# Recognizing a mixed aromatic and polar surface on uL18

The site on large ribosomal subunit protein uL18 posed a problem of mixed chemistry. Its strands displayed tyrosine rings beside a loop bearing serine, asparagine and histidine, so a nanobody had to cover hydrophobic surface while compensating any polar groups it shielded from water.

Target sequence: MAAKRLTGRLRRKRRVRQKVQGTEGRPRLTVYRSLNHIYAQVINDRTGQTLAAASTLSKELQGKLKATGNSGAAQAVGELVAQKALERGIKKVVFDRNGFLYHGRIKKLAEAARQKGLEF

Starting nanobody: QVQLVESGGGMVQPGGSLRLSCAASGFTFSALDMSWVRRAPGKGPEWVSVIAKDGWFKSYADSVEGRFTISRDNAKNTLYLQMNSLKPEDTALYYCARDEQSDKKLELQYWGQGTQVTVSS

Backbone model:
């Protein structure tokens, strides 16, 4: 009678964390962190259109950052992406940390975007 | 030895299209984010686009958003840039680069020789 299942863990569905979806009225603010840089985008997921983008490589930040891999750079990117979004009339977003933990540079970027006026 | 070899540049009229390629060797291409950078005559380098190592995340400079598409084929160790609706201000020498954090990220072997794109009437 012993119904030996190969450890129940092996059949365990990898539960994908709830995927954040933006809408036309509340687009998705997503982030990506490479080794050297941090990127932020506001995307209309219905159309695939990027509505605002900023990164440590943005022309607007050229010459203004002492380093690209620290919290100060992340703050600057958060401020810039928020500024660009607000200029296009985008105030409310859904934040997507894109699988990164909410701390360090990711947290600093998000806090800066909120302080600049984005709601999420 | 790390090598990045760009190709596919040329002369085109405004509104035209080109597809750039970057052949990579000497490192594990699939482990690194990759970028396109351009240098217009008399100007410093301008970042154009990045693609994450797995191909999911892509980002573009505002000046090329909607006109350029970055892609990669990790099986062929090749990075691409599809450039549509080209403008005279896109005239530049285009380089591919490895996007990694290091004091050595700007060493010459991380940048190829470049491929010239000239957009003029």

All structures and binding outcomes described here were computed rather than measured. Residues are numbered sequentially along each chain, without an antibody numbering scheme.

In the starting model, the binder's CDR1 and CDR2 loops met target Tyr32, Tyr39 and Gln41, while CDR3 reached the target loop around Asn36. Each candidate was made from the running best and compared with it.

## 1. Glu100Thr

Binder Glu100, in CDR3, hydrogen-bonded to target Asn36 through its backbone. The threonine candidate ranked higher and became the running best. Thr100 kept the same bond, so the contacts did not explain the gain.

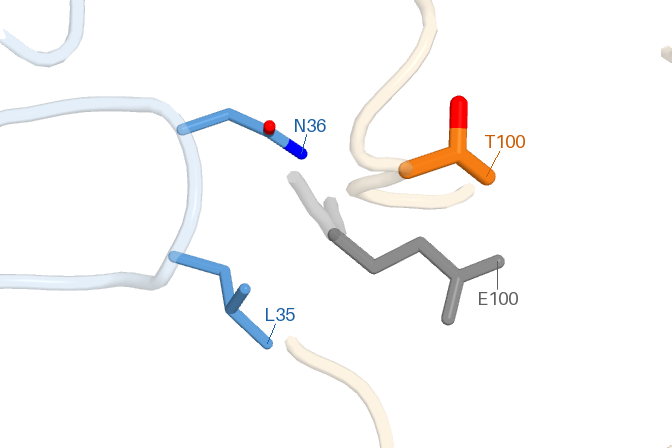
Glu100Thr beside target Leu35 and Asn36, with the old side chain gray, the new one orange and target residues blue. Throughout, dashed lines are the polar contacts of just the one model drawn; the description keeps to bonds found in a majority of the models.

## 2. Ala52Tyr

The methyl group of binder Ala52, in CDR2, rested against target Tyr32. Tyrosine was predicted to impair binding severely, and alanine stayed. No reliable pose emerged, possibly because a large ring could not fit where a methyl had sat.

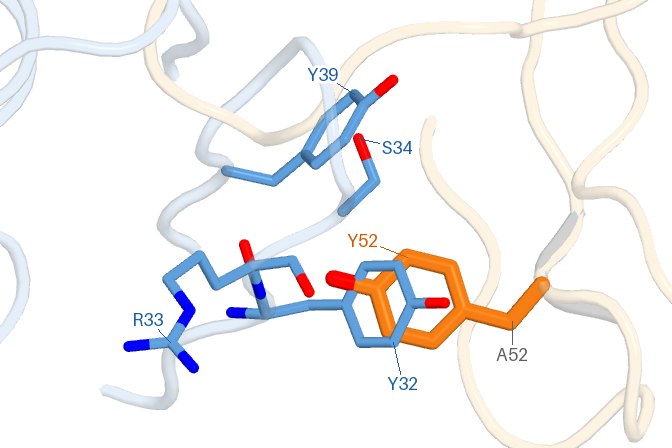
Ala52Tyr laid onto the earlier pose, near target Tyr32, Arg33, Ser34 and Tyr39.

## 3. Asp99Phe

In the running best, binder Asp99 of CDR3 hydrogen-bonded to target Ser34 and Asn36. With phenylalanine there, the candidate came out far behind in the prediction and was dropped. It could not be placed with confidence; the ring presumably deprived the polar loop of its hydrogen-bond acceptor.

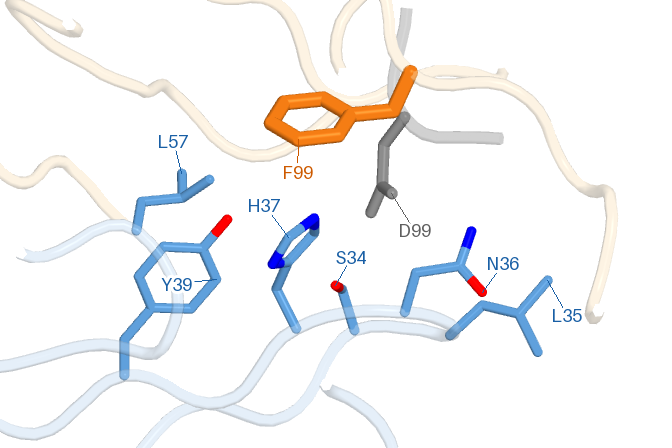
Asp99Phe with target Ser34 through His37, Tyr39 and Leu57.

## 4. Leu106Asn

Binder Leu106, further along CDR3, only grazed target Leu57. Asparagine ranked about level and was not adopted. It found no lasting partner. The backbone of binder Pro45 gained a hydrogen bond to target Gln62, while binder Asp99 and Gln101 lost contact with target Asn36 and Leu35, respectively. These changes may have offset one another.

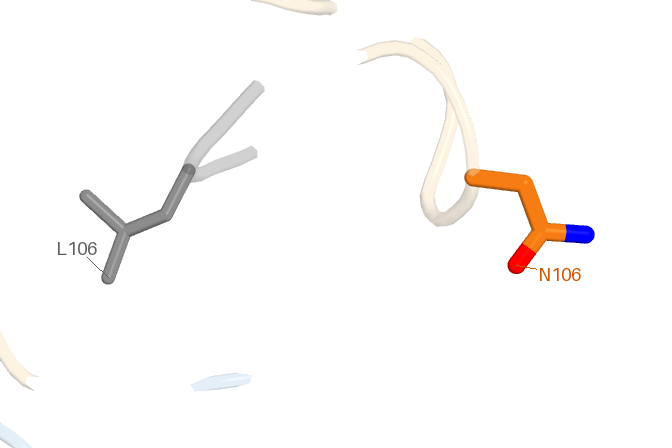
Leu106Asn with the old binder laid onto the new pose and no target residue near enough to draw.

## 5. Phe57Asn

The ring of binder Phe57, in CDR2, lay against target Tyr32, Tyr39 and Gln41. The asparagine candidate greatly underperformed in silico and was discarded. Its binding mode was unresolved, but a small polar amide was probably a poor substitute for a broad ring against these strands.

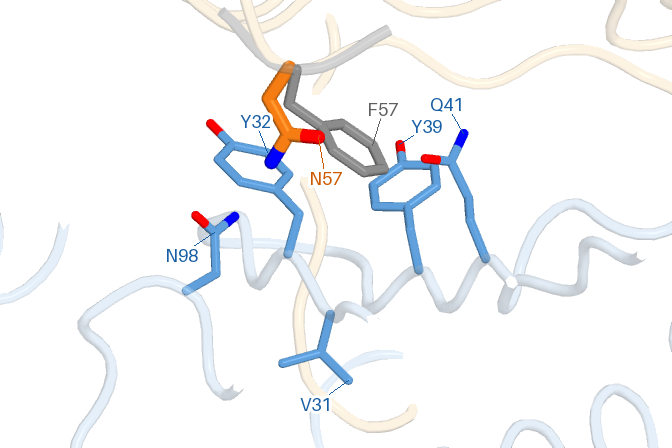
Phe57Asn laid onto the earlier pose, near target Tyr32, Tyr39 and Gln41.

## 6. Asp99Glu

This edit added one methylene to binder Asp99, the partner of target Ser34 and Asn36. It was predicted to improve binding and was carried forward. Glu99 kept the bond to target Ser34, bonded to the backbone of Leu35 and Asn36, and touched His37, although binder Gln101 left target Leu35. The extra reach likely let the carboxylate accept hydrogen bonds from the loop's main-chain NH groups.

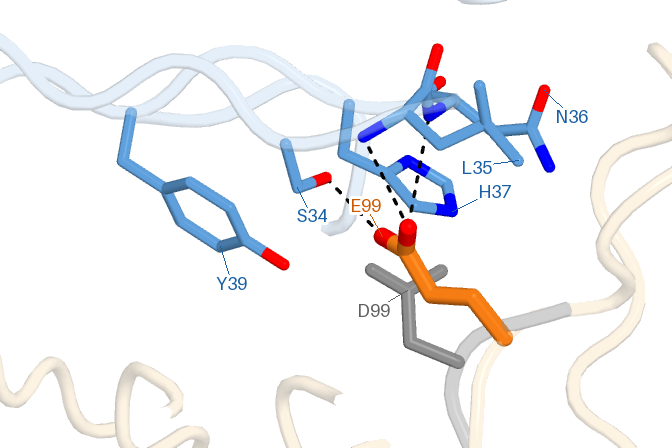
Asp99Glu with target Ser34 through His37 and Tyr39.

## 7. Phe57Pro

Proline replaced binder Phe57, which covered target Tyr32, Tyr39 and Gln41. The candidate ranked far lower, leaving the running best unchanged. No dependable pose was found. Proline removed the aromatic surface and may also have distorted the CDR2 backbone.

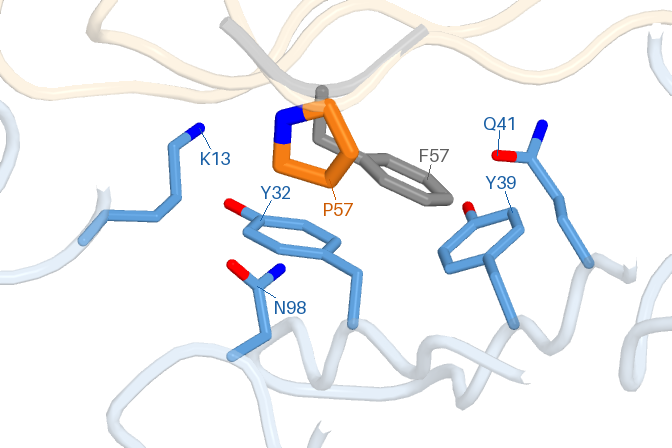
Phe57Pro laid onto the earlier pose, near target Tyr32, Tyr39 and Gln41.

## 8. Val50Tyr, Phe57Val and Thr100Asn

In the binder, Val50 of CDR2 touched target Tyr39, Phe57 met both target tyrosines and Gln41, and the Thr100 backbone bonded to target Asn36. Together the three edits were predicted to impair binding greatly, and none was kept. The model gave no trustworthy pose. Losing the ring at 57 was a plausible cause, but the edits' effects could not be separated.

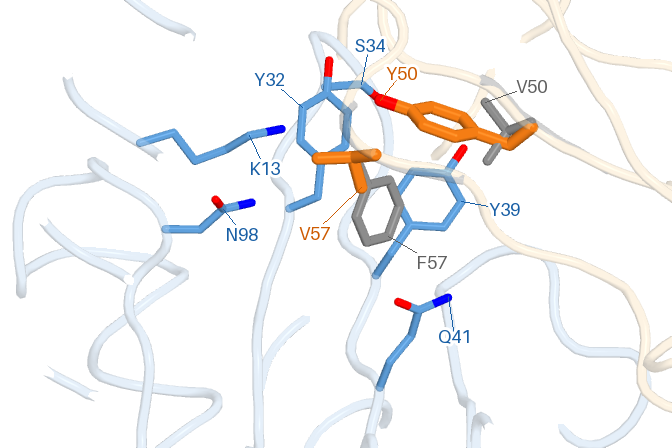
Phe57Val and Val50Tyr laid onto the earlier pose, near target Tyr32, Tyr39 and Gln41.

## 9. Ser59Arg

Binder Ser59, in CDR2, made only glancing contact with target Tyr39 and Gln41. Arginine came out far behind in the prediction, so serine remained. The complex had no well-defined arrangement, perhaps because a long side chain crowded the interface.

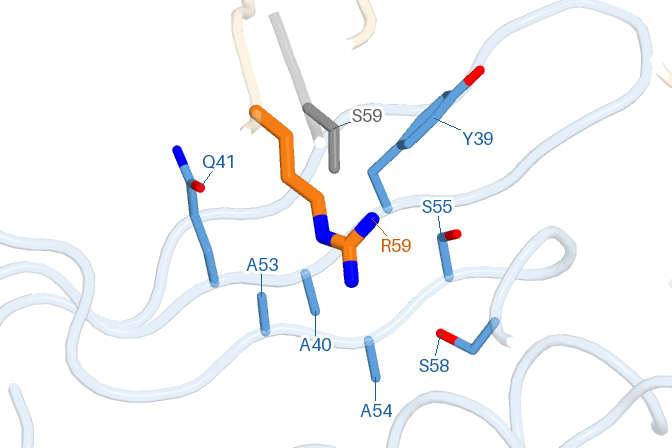
Ser59Arg with target Tyr39, Gln41, Ala53 and Ser55.

## 10. Phe57Trp

This edit enlarged the binder ring lying on target Tyr32, Tyr39 and Gln41. The candidate outperformed the running best in silico and replaced it. Trp57 retained all three contacts and added target Thr30 and Val31, while binder Trp56 lost contact with target Lys13. The broader indole probably helped by covering more of the strands.

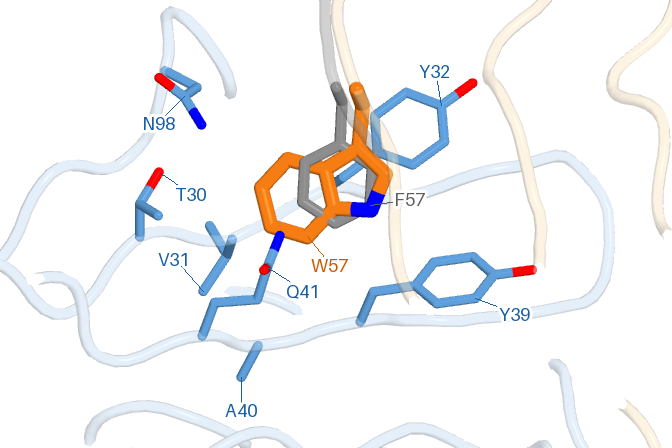
Phe57Trp with target Thr30, Val31, Tyr32, Tyr39 and Gln41.

## 11. Val50Leu, Glu99Leu and Ser102Arg

Binder Val50 touched target Tyr39, binder Glu99 bonded to target Ser34 through Asn36, and binder Ser102 of CDR3 brushed target Asn36. The combination ranked far lower and was set aside.

In a shifted pose, binder Leu50 still met target Tyr39, Leu99 leaned on target His37, and Arg102 had no stable partner. Binder Leu106 gained contacts with target His37, Leu57 and Thr68, while binder Trp56 left target Tyr32 and Asn98. The lost glutamate bonds may have contributed, though this candidate isolated no single cause.

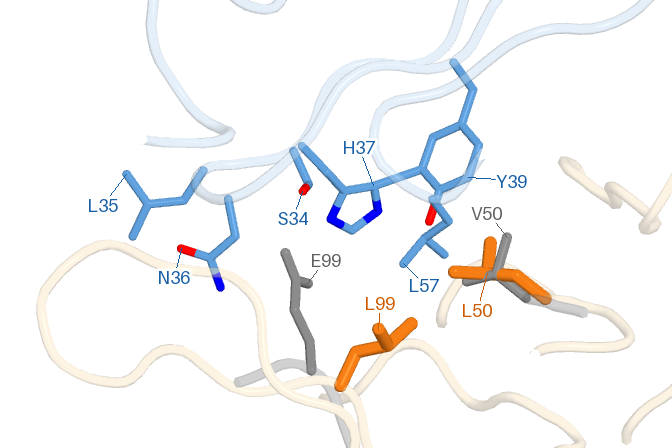
Glu99Leu and Val50Leu with target Ser34 through His37, Tyr39 and Leu57.

## 12. Ser59Tyr

Tyrosine took the place of binder Ser59, which lightly touched target Tyr39 and Gln41. It underperformed in silico and was not retained. Tyr59 nevertheless packed against target Tyr39 and Ala53 through Ser55, and hydrogen-bonded to target Ser55 and Ser58. The pose moved and binder Trp56 lost target Tyr32, suggesting that accommodating the ring cost more than its contacts repaid.

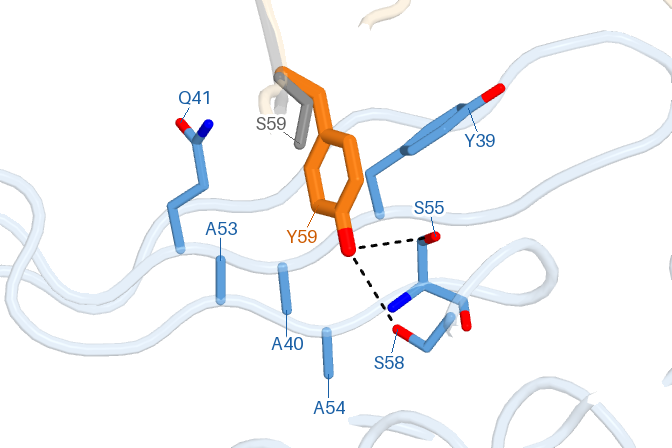
Ser59Tyr with target Tyr39, Ala53 through Ser55, and Ser58.

## 13. Glu99Val

Binder Glu99 hydrogen-bonded to target Ser34 and the backbone of Leu35 and Asn36. Valine was predicted to impair binding sharply, and glutamate stayed. Val99 merely skimmed target His37 and Tyr39, and binder Trp56 lost target Tyr32 and Asn98. A short hydrocarbon apparently offered little in place of the polar network.

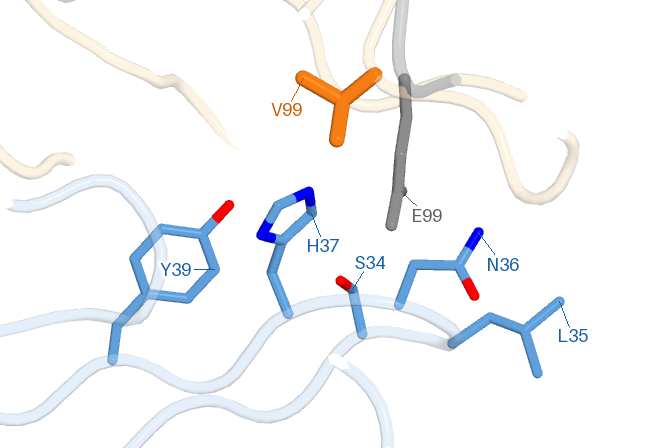
Glu99Val with target Ser34 through His37 and Tyr39.

## 14. Glu99Leu

Leucine, now as the only edit, replaced the same binder glutamate at the target loop. The candidate came out far behind in the prediction and was discarded. Leu99 made just marginal contact with target His37, Tyr39 and Leu57. Both hydrocarbons had thus fared poorly, pointing to a need for the carboxylate's hydrogen bonds.

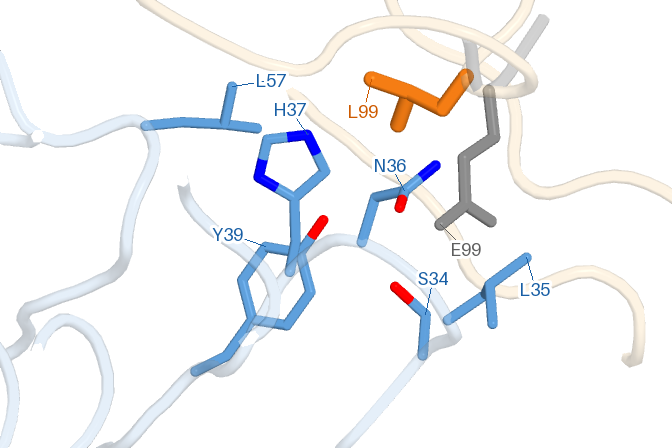
Glu99Leu with target Ser34 through His37, Tyr39 and Leu57.

## 15. Thr100Leu

Binder Thr100 held target Asn36 through a backbone hydrogen bond. Leucine left the ranking essentially unchanged, so threonine was kept. Leu100 bonded through its backbone to target His37 instead and touched target Leu57, while binder Trp56 regained target Lys13. Reliance on the main chain may have made this position tolerant.

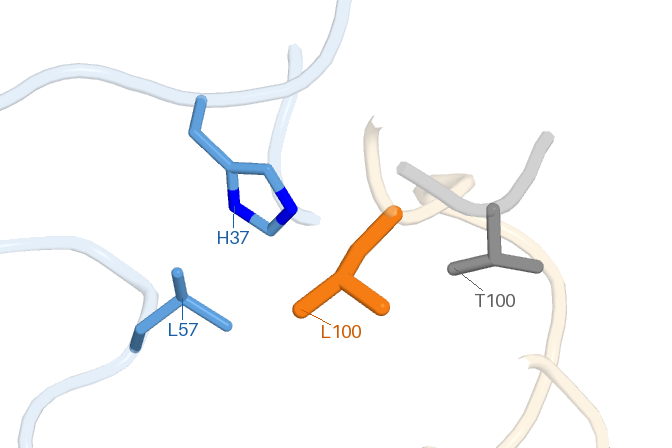
Thr100Leu with target His37 and Leu57.

## 16. Asp33Gly

Binder Asp33, in CDR1, both hydrogen-bonded to and packed against target Tyr32. The glycine candidate underperformed heavily in silico and was dropped. Gly33 had no persistent contact, suggesting that the aspartate side chain had been an important grip on that tyrosine.

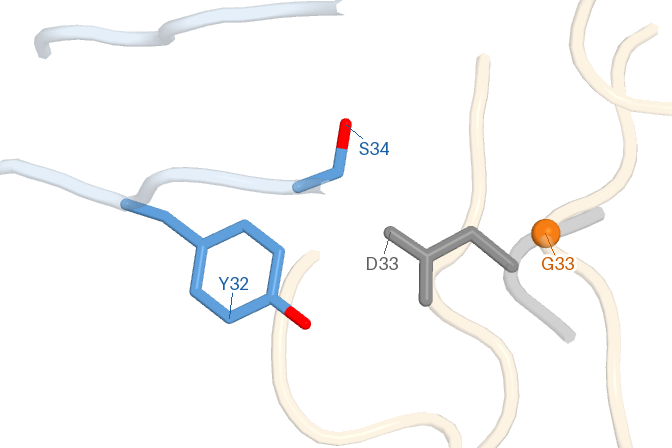
Asp33Gly with target Tyr32 and Ser34.

## 17. Ala52Val

This edit added two methyl groups to binder Ala52, which adjoined target Tyr32. The prediction was roughly a tie, and the running best stood. Val52 kept the contact and added none, so the position seemed to accept modest extra bulk without benefiting from it.

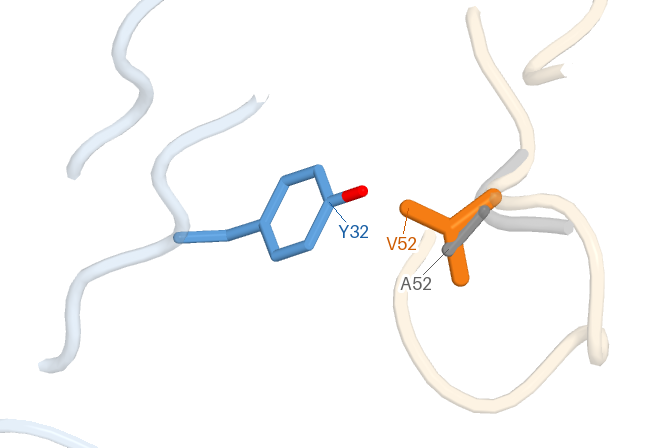
Ala52Val with target Tyr32.

## 18. Ala31Ser, Ala52Ser and Lys58Thr

Binder Ala31 of CDR1 had no regular target partner; in CDR2, Ala52 touched target Tyr32 and the Lys58 backbone bonded to target Gln41. The candidate came out ahead in the prediction, and all three edits were kept. Ser31 remained unengaged, while Ser52 and Thr58 preserved the old contacts. The contacts therefore did not account for the gain, and no single edit could be credited.

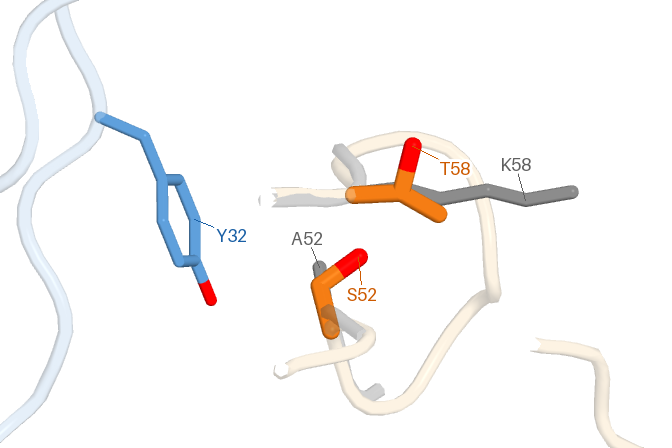
Ala52Ser and Lys58Thr with target Tyr32.

## What the predictions favored

Candidate 18 was the overall best, carrying Ala31Ser, Ala52Ser, Phe57Trp, Lys58Thr, Asp99Glu and Glu100Thr. It ranked far higher than the start and had a confidently modelled interface.

Final nanobody: QVQLVESGGGMVQPGGSLRLSCAASGFTFSSLDMSWVRRAPGKGPEWVSVISKDGWWTSYADSVEGRFTISRDNAKNTLYLQMNSLKPEDTALYYCARETQSDKKLELQYWGQGTQVTVSS

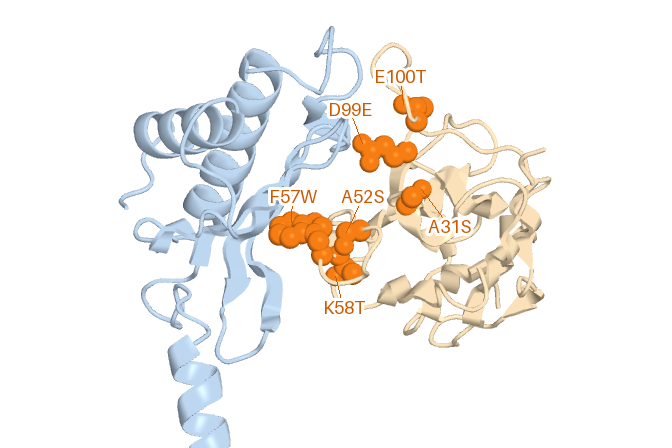
The final complex, with the target pale blue, the binder pale orange and side chains that differ from the start as orange spheres.

The predictions favored a broad aromatic at binder position 57, with tryptophan the best tried, over the target strands bearing Tyr32, Tyr39 and Gln41. They also favored glutamate at binder 99, reaching the target loop from Ser34 to Asn36, and aspartate at binder 33 against target Tyr32. Small side chains suited binder positions 52 and 59, while threonine and leucine served about equally at 100.

The edits to avoid, by these predictions, were removing the ring at 57, placing hydrophobic residues at 99, deleting the side chain at 33, and introducing large residues at 52 or 59, even when the added bulk made new contacts.